Designing a nanobody against flavin reductase

The target is a flavin reductase from Micromonospora: MAALDDRMGGEHLPRRPQWDCLACGREWPCDPARVRLAEAYGDSRINLAMYVGSLLFVATAELSDADPAELHERFIAWTR

The binder starts as this nanobody, numbered sequentially rather than by an antibody scheme: EVQLVESGGGLVQPGGSLRLSCAASDYLSSIIIIGWYRQAPGKGREFVAAINFIGELFYADSVKGRFTISRDNSKNTVYLQMNSLRAEDTAVYYCAAKTLSSLFGPYWGQGTQVTVSS

The two are predicted to dock like this:
């Protein structure tokens, strides 16, 4: 339970299909979610990118009006 | 490169069940997420279900409780069990997968037809 919360950004979890944060209402991943994800995957930046990349796959389908390049920036770019 | 081959489509009565299969050419462990889209005549492709590399499951609201996605790593295959089928489930079902080597779009299979009709 706690490990999954840490991997998903703690209490800052995505609401589907809107992909806003359940805790703060901003676009997920919000800043607190990014911090918690980086902490949970601190030993592997590749695993972090794989995880958020899998979420981007789903989010791209559900946010069909969004620009794919903007979604990539939102979900993936911060993981560097 | 990933090749995806769907099977298991067919004609079924409302309330019936079908199981779709998607055989992947690469080991499933190299795939970060794999799943299913569907496209009805005259409509865009709609997300159905997916399973990611850590086993997390994702469903569209329209299929929750009726469809189940699973995988069998020994057969390099992903399944979509479709129960309580309705006329609106009629579509071509496409397997789709994303790997680290995918730039923007997923790899797509050629599709399998599912028809739900009385």
């Amino acid at each position: 339970m706690a490990a999954l919360d840490d991997r998903m950004g703690g209490e800052h979890l995505p609401r589907r299909p809107q992909w806003d944060c359940l805790a703060c209402g901003r676009e997920w991943p919000c800043d607190p979610a990014r911090v918690r994800l980086a902490e949970a995957y601190g030993d592997s930046r590749i695993n972090l990118a794989m995880y958020v990349g899998s979420l981007l796959f789903v989010a791209t389908a559900e946010l069909s009006d969004a620009d794919p390049a903007e979604l990539h920036e939102r979900f993936i770019a911060w993981t560097r | 490169e990933v090749q995806l081959v769907e099977s298991g489509g067919g004609l079924v009565q409302p309330g019936g069940s079908l199981r779709l299969s998607c055989a992947a050419s690469d080991y499933l462990s190299s795939i970060i997420i794999i799943g299913w889209y569907r496209q009805a005549p005259g409509k865009g492709r709609e997300f159905v279900a997916a399973i990611n590399f850590i086993g997390e499951l994702f469903y569209a609201d329209s299929v929750k409780g009726r469809f189940t996605i699973s995988r069998d790593n020994s057969k390099n295959t992903v399944y979509l069990q479709m129960n309580s089928l309705r006329a609106e489930d009629t579509a071509v079902y496409y397997c789709a997968a994303k790997t680290l080597s995918s730039l923007f779009g997923p790899y797509w299979g050629q599709g399998t037809q599912v028809t739900v009709s009385s």

All structures and effects on binding described here are computed, not measured.

What happens when the binder receives Glu56Leu + Gly105Ser?

Prediction: Binding is much weaker. In the starting design, Glu56 in the CDR2 loop lies against target Tyr51 and hydrogen bonds to it, while Gly105 in CDR3 has no consistent partner. A leucine side chain cannot make that bond, but the variant has no reliable modelled position on the target, so the cause is uncertain. The starting design remains the running best.

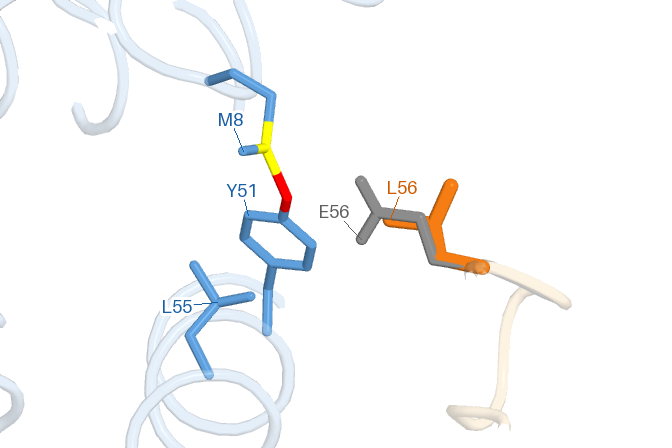
Glu56Leu is overlaid on the earlier pose near target Met8, Tyr51 and Leu55, with the old side chain gray, the new one orange and target residues blue. In every panel, a dashed line is a polar contact in that particular model; the text goes by what most predictions agree on, which may be fewer bonds.

How does the starting design respond to Phe53Asn + Gly105Lys?

Prediction: It binds far more weakly, with no clear placement. Binder Phe53 in CDR2 normally rests on target Met50 and Tyr51. A small, polar asparagine probably covers them poorly, although the new positive charge in CDR3 could also contribute.

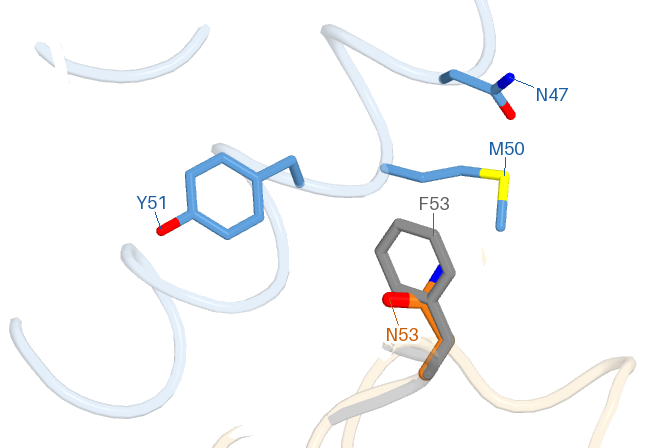
Phe53Asn is overlaid on the earlier pose beside target Asn47, Met50 and Tyr51.

What does exchanging isomers with Ile32Leu + Leu100Ile do?

Prediction: Binding weakens sharply. Binder Ile32 in CDR1 touches target Met50 and Gly53, and binder Leu100 in CDR3 also meets that methionine. The variant's contacts cannot be assigned. Both edits preserve size and hydrophobicity while moving a branch point, which suggests that shape matters against this target helix.

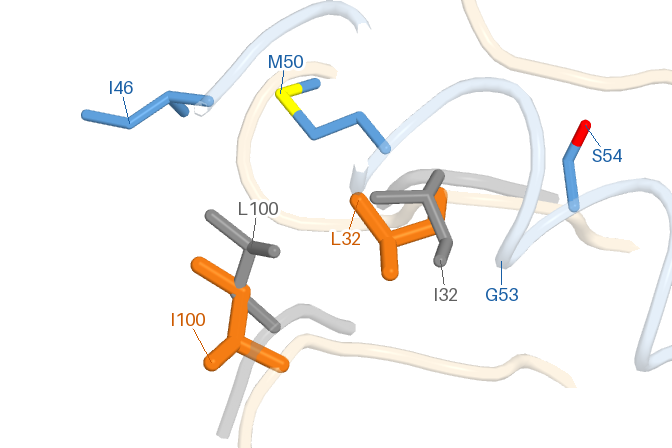
Ile32Leu + Leu100Ile is overlaid on the earlier pose with target Ile46, Met50, Gly53 and Ser54.

What follows from Ile33Met + Tyr59Lys?

Prediction: Much weaker binding follows, without a dependable model of the complex. Binder Ile33 in CDR1 sits against target Ser54 and Phe57, where a longer, flexible methionine may fit less well. Binder Tyr59 in CDR2 hydrogen bonds to target Arg16 through its backbone, which lysine could in principle also do.

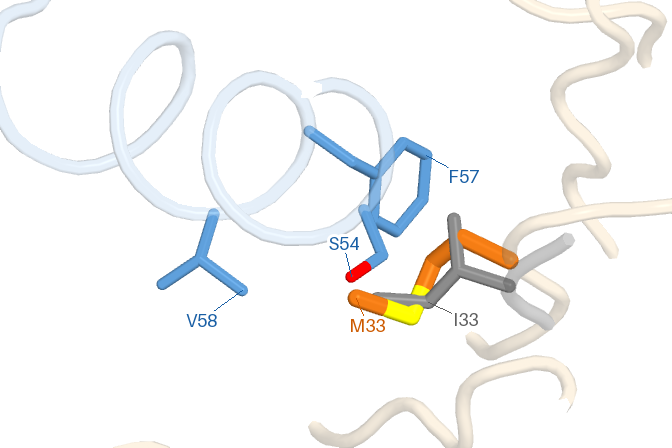
Ile33Met is shown with target Ser54, Phe57 and Val58.

And if the pair is Ile33Met + Ala50Met?

Prediction: Binding is again much weaker, and the binder's placement is unclear. Binder Ala50 in CDR2 only grazes target Phe57, the ring that binder Ile33 also contacts. Two longer side chains might crowd this ring, but their separate effects are unknown.

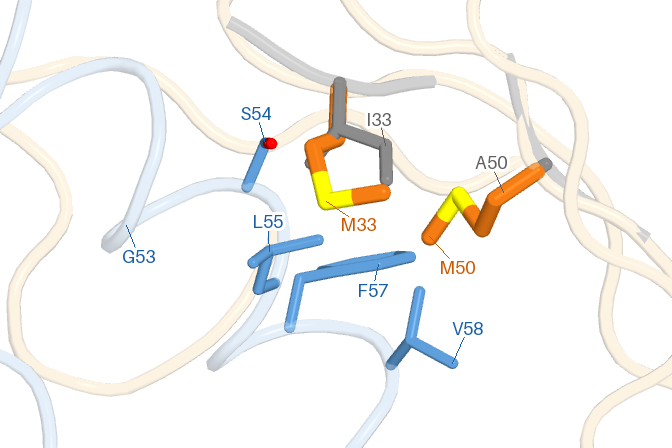
Ile33Met + Ala50Met is overlaid on the earlier pose near target Ser54, Phe57 and Val58.

How do the aromatic edits Ile33Tyr + Tyr59Phe fare?

Prediction: They make binding far weaker. At binder position 59, phenylalanine removes only a hydroxyl that the backbone bond does not use. Putting a bulky tyrosine against target Ser54 and Phe57 seems the likelier cause, though there is no trustworthy structure of the variant to check.

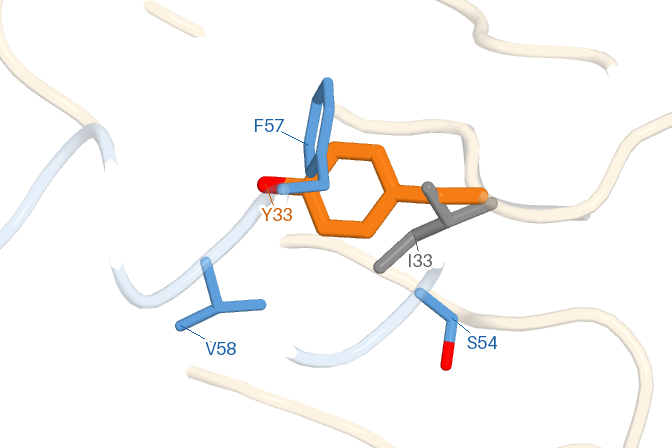
Ile33Tyr is overlaid on the earlier pose with target Ser54, Phe57 and Val58.

What is the effect of Ala50Met + Tyr59Arg?

Prediction: Binding is much weaker, with no settled arrangement of the two proteins. Methionine may be too large beside target Phe57, and arginine brings a positive charge to a position that bonds to the positive target Arg16. Either could matter. The running best is still the starting design.

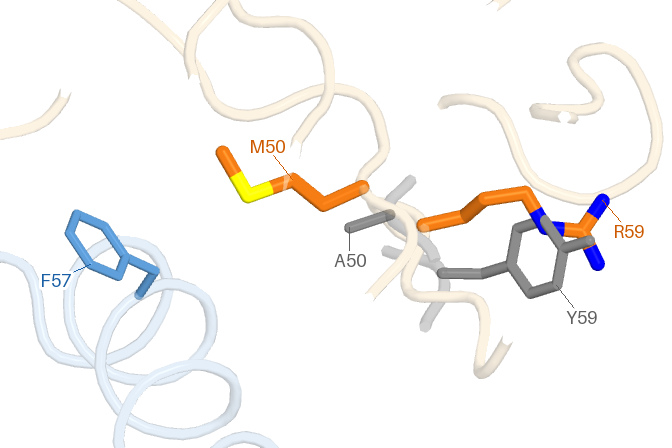
Ala50Met + Tyr59Arg is shown with target Phe57.

What comes of replacing two CDR2 rings through Phe53Leu + Phe58Arg?

Prediction: Far weaker binding results. Binder Phe53 covers target Met50 and Tyr51, while binder Phe58 covers target Leu55 and Val58. Leucine offers less surface than a ring, and charged arginine seems ill suited to two aliphatic partners. Both are inferences, since the variant cannot be placed reliably.

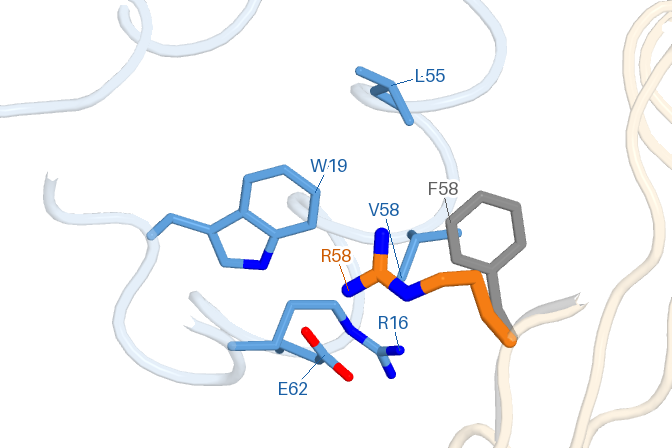
Phe58Arg is overlaid on the earlier pose among target Arg16, Trp19, Leu55, Val58 and Glu62.

Where does Tyr59Gln + Lys98Thr lead?

Prediction: Binding is stronger, and this variant becomes the running best. Binder Gln59 keeps the backbone hydrogen bond to target Arg16. In CDR3, Thr98 contacts target Phe57 as lysine did, and binder Ile32 gains a contact with target Ser54. A short, neutral threonine may suit the crowded surroundings of that ring better than lysine, but this step does not separate the two edits.

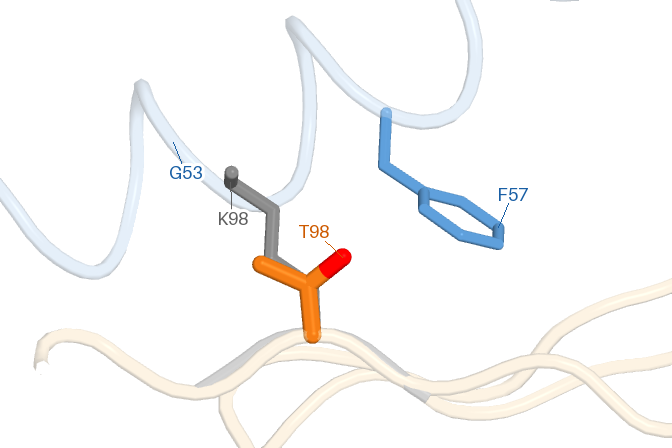
Lys98Thr is shown with target Gly53 and Phe57.

With those edits carried forward, what does Ile32Leu + Pro106Leu do?

Prediction: It leaves binding much weaker and is not kept. Binder Ile32 was touching target Met50 and Ser54, and Pro106 in CDR3 was touching target Phe57. The new contacts are unknown. Losing proline may loosen the loop, and leucine may fit poorly at position 32, though neither appearance of Ile32Leu tests it alone.

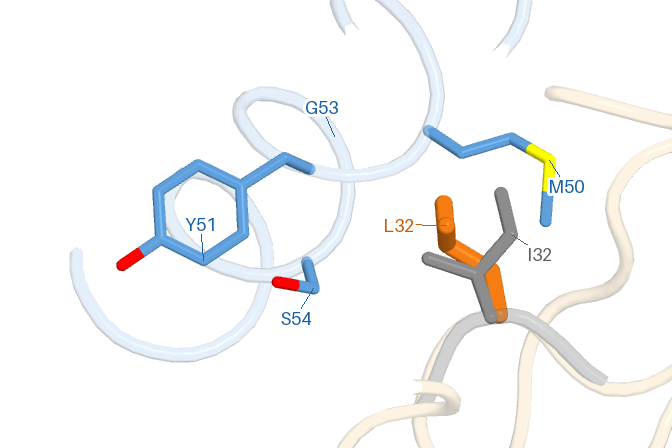
Ile32Leu is overlaid on the earlier pose with target Met50, Tyr51, Gly53 and Ser54.

What happens when CDR3 takes two acidic residues, Leu103Glu + Gly105Glu?

Prediction: Binding becomes stronger, and both edits join the running best. Neither position contacts the target consistently, before or after. The gains appear elsewhere: binder Phe104, between the two glutamates, now lies against target Gly53 and Ile76, and binder Ala50 settles onto target Phe57. The glutamates may favor a loop shape that leaves them in water and turns the intervening ring toward the target.

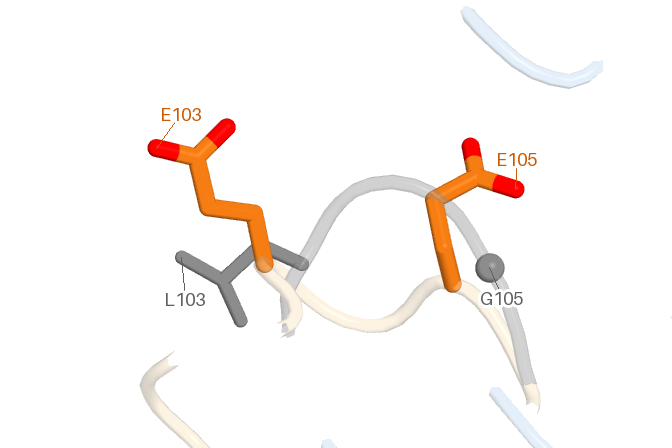
Leu103Glu + Gly105Glu is shown with no target residue close enough to be drawn.

How does this design respond to Glu56Leu + Phe104Ala?

Prediction: Its binding is much weaker, so the pair is dropped. Binder Phe104 was reaching target Gly53, Leu56, His72 and Ile76, whereas alanine holds none of these contacts. Binder Leu56 loses the hydrogen bond to target Tyr51 and only brushes its ring. That edit also removes a negative charge near target Asp5, but any relief from repulsion appears too small to offset the losses.

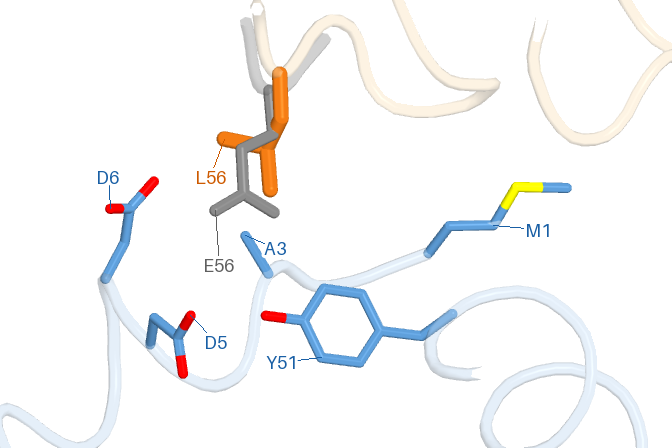
Glu56Leu is shown with target Met1, Ala3, Asp5, Asp6 and Tyr51.

What if the pair is instead Glu56Leu + Gln59Tyr?

Prediction: Binding is about the same, and the running best stands. Binder Leu56 rests on target Tyr51, giving up both the hydrogen bond and the like charge near target Asp5. Binder Tyr59 keeps the backbone bond to target Arg16. Unless the edits offset each other, both are tolerated here. That points to Phe104Ala as the main cost in the previous step, and hints that Lys98Thr mattered more than Tyr59Gln earlier.

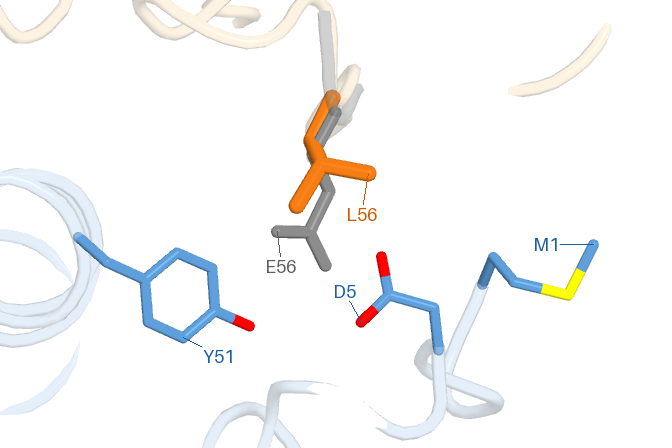
Glu56Leu is shown with target Met1, Asp5 and Tyr51.

What do the polar edits Ile32Ser + Gly55Asp bring?

Prediction: They bring stronger binding and are carried forward. Binder Ser32 still touches target Met50 and now hydrogen bonds to the backbone of target Met50 and Ser54, which an isoleucine side chain cannot do. Position 55 in CDR2 has no regular contact as either residue.

Elsewhere, binder Glu103 gains a bond from its backbone to target His72, binder Phe104 reaches target Met50, and framework Phe47 trades target Val58 for Phe57. The serine's bonds offer the most direct explanation, although an indirect contribution from Asp55 is possible.

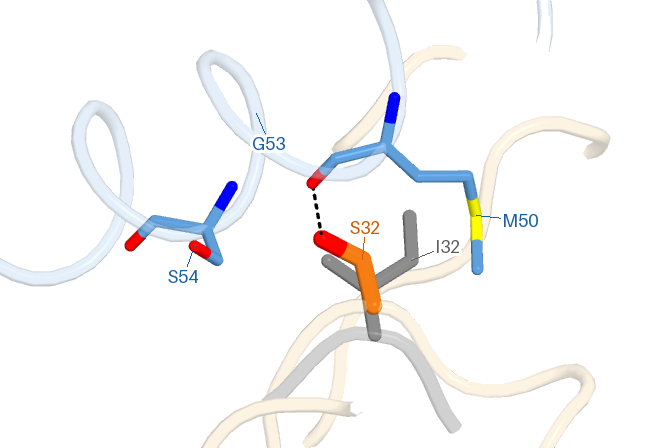
Ile32Ser is shown with target Met50, Gly53 and Ser54.

What happens when two positions return to their starting residues through Ser32Ile + Glu103Leu?

Prediction: Binding is weaker, and the running best is unchanged. Binder Ile32 touches target Met50 and Gly53 but lacks serine's hydrogen bonds. Binder Leu103 lies against target Gly53, His72 and Ile76, yet the backbone bond to that histidine disappears, and binder Phe104 loses target Ala49 and Met50. Leucine may be competing for the surface that Phe104 uses. Added hydrophobic contact, including binder Leu100 on target Ala49 and Met50, does not appear to repay these losses.

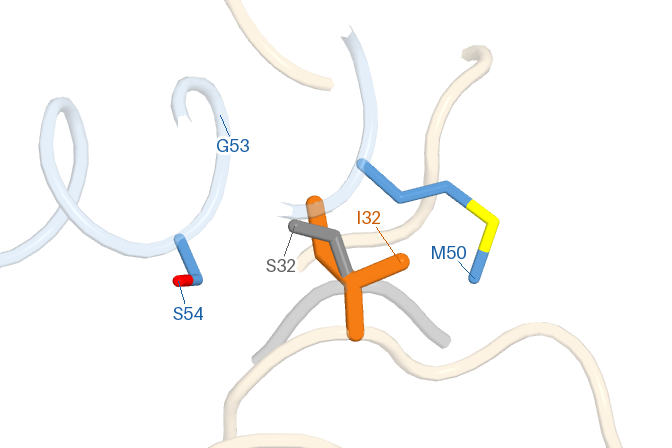
Ser32Ile is shown with target Met50, Gly53 and Ser54.

How does Ile31Met + Asn52Thr compare with the running best?

Prediction: It binds far more weakly and is set aside. Binder Ile31 in CDR1 only skims target Met50, while Asn52 in CDR2 touches and hydrogen bonds to target Ser54. Threonine is polar too, but shorter and branched, so it may miss that bond. The variant's placement is too uncertain to confirm this.

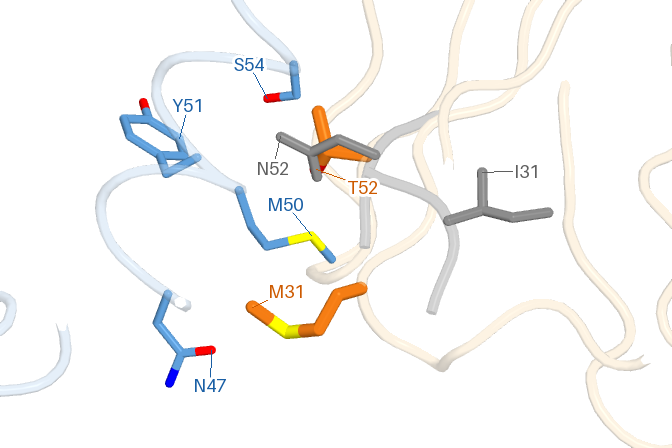
Ile31Met + Asn52Thr is overlaid on the earlier pose with target Asn47, Met50, Tyr51 and Ser54.

What is the result of Ser30Ala + Thr98Asp?

Prediction: Binding comes out weaker, and neither edit is kept. Binder position 30 in CDR1 has only a glancing contact with target Met50 either way. Binder Asp98 still meets target Phe57, but a carboxylate is probably costly beside that nonpolar ring. Binder Phe47 also loses the ring, binder Glu103 loses its bond to target His72, and binder Leu100 replaces Phe104 on target Ala49. A new bond from binder Glu56 to the backbone of target Met1 does not seem to compensate.

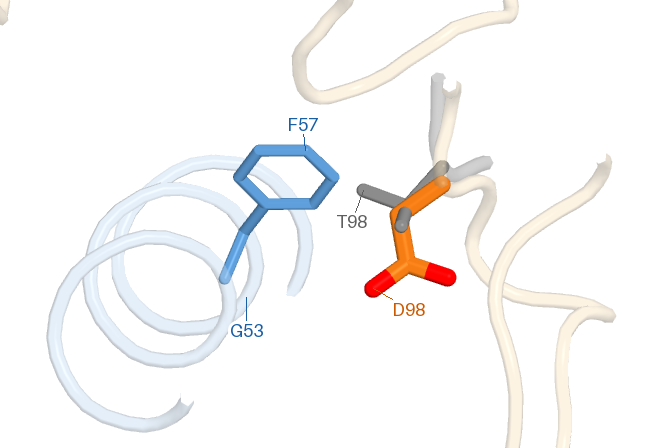
Thr98Asp is shown with target Gly53 and Phe57.

The best design overall carries Ile32Ser + Gly55Asp + Tyr59Gln + Lys98Thr + Leu103Glu + Gly105Glu. Its interface is modelled with confidence, and its predicted binding is much stronger than that of the starting design.

Its sequence is: EVQLVESGGGLVQPGGSLRLSCAASDYLSSISIIGWYRQAPGKGREFVAAINFIDELFQADSVKGRFTISRDNSKNTVYLQMNSLRAEDTAVYYCAATTLSSEFEPYWGQGTQVTVSS

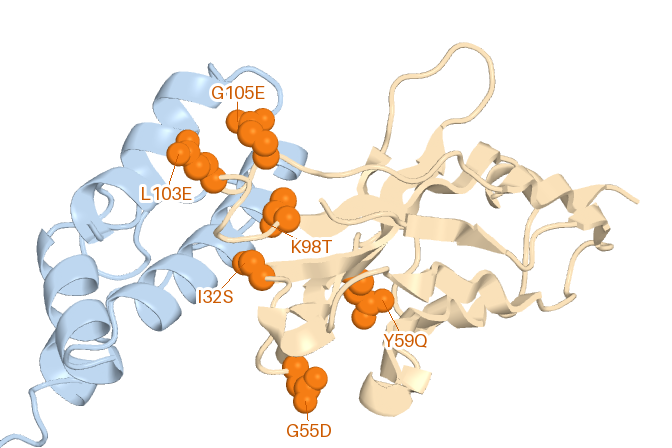
The whole final complex is shown with the target pale blue, the binder pale orange and the side chains that differ from the start as orange spheres.

For this target, the predictions favor a binder that covers the helical surface from Met50 to Ala61 with closely fitting, mostly nonpolar side chains. Target Phe57 is the hub, surrounded by binder Ile33, Tyr37, Phe47, Ala50, Ala96 and Thr98. The favored arrangement keeps isoleucine at 33, a small residue at 50 and a compact, neutral one at 98. It also keeps aromatic rings at binder position 53 for target Met50 and Tyr51, at 58 for target Leu55 and Val58, and at 104 for target Ala49, Met50, Gly53 and Ile76.

Polar residues are favored where they can make hydrogen bonds, with binder Ser32 reaching the target's helix backbone and binder Asn52 reaching target Ser54. Glutamates flanking binder Phe104 seem to help present its ring. Binder positions 56 and 59 look more forgiving once the rest is in place, the latter probably because it bonds through its backbone.

Since every edit came in a pair, the cautions are inferences. The predictions argue against adding bulk or charge around target Phe57, replacing the binder's rings at 53, 58 and 104, and assuming that a similar residue, such as leucine for Ile32 or threonine for Asn52 in the binder, will do the same job.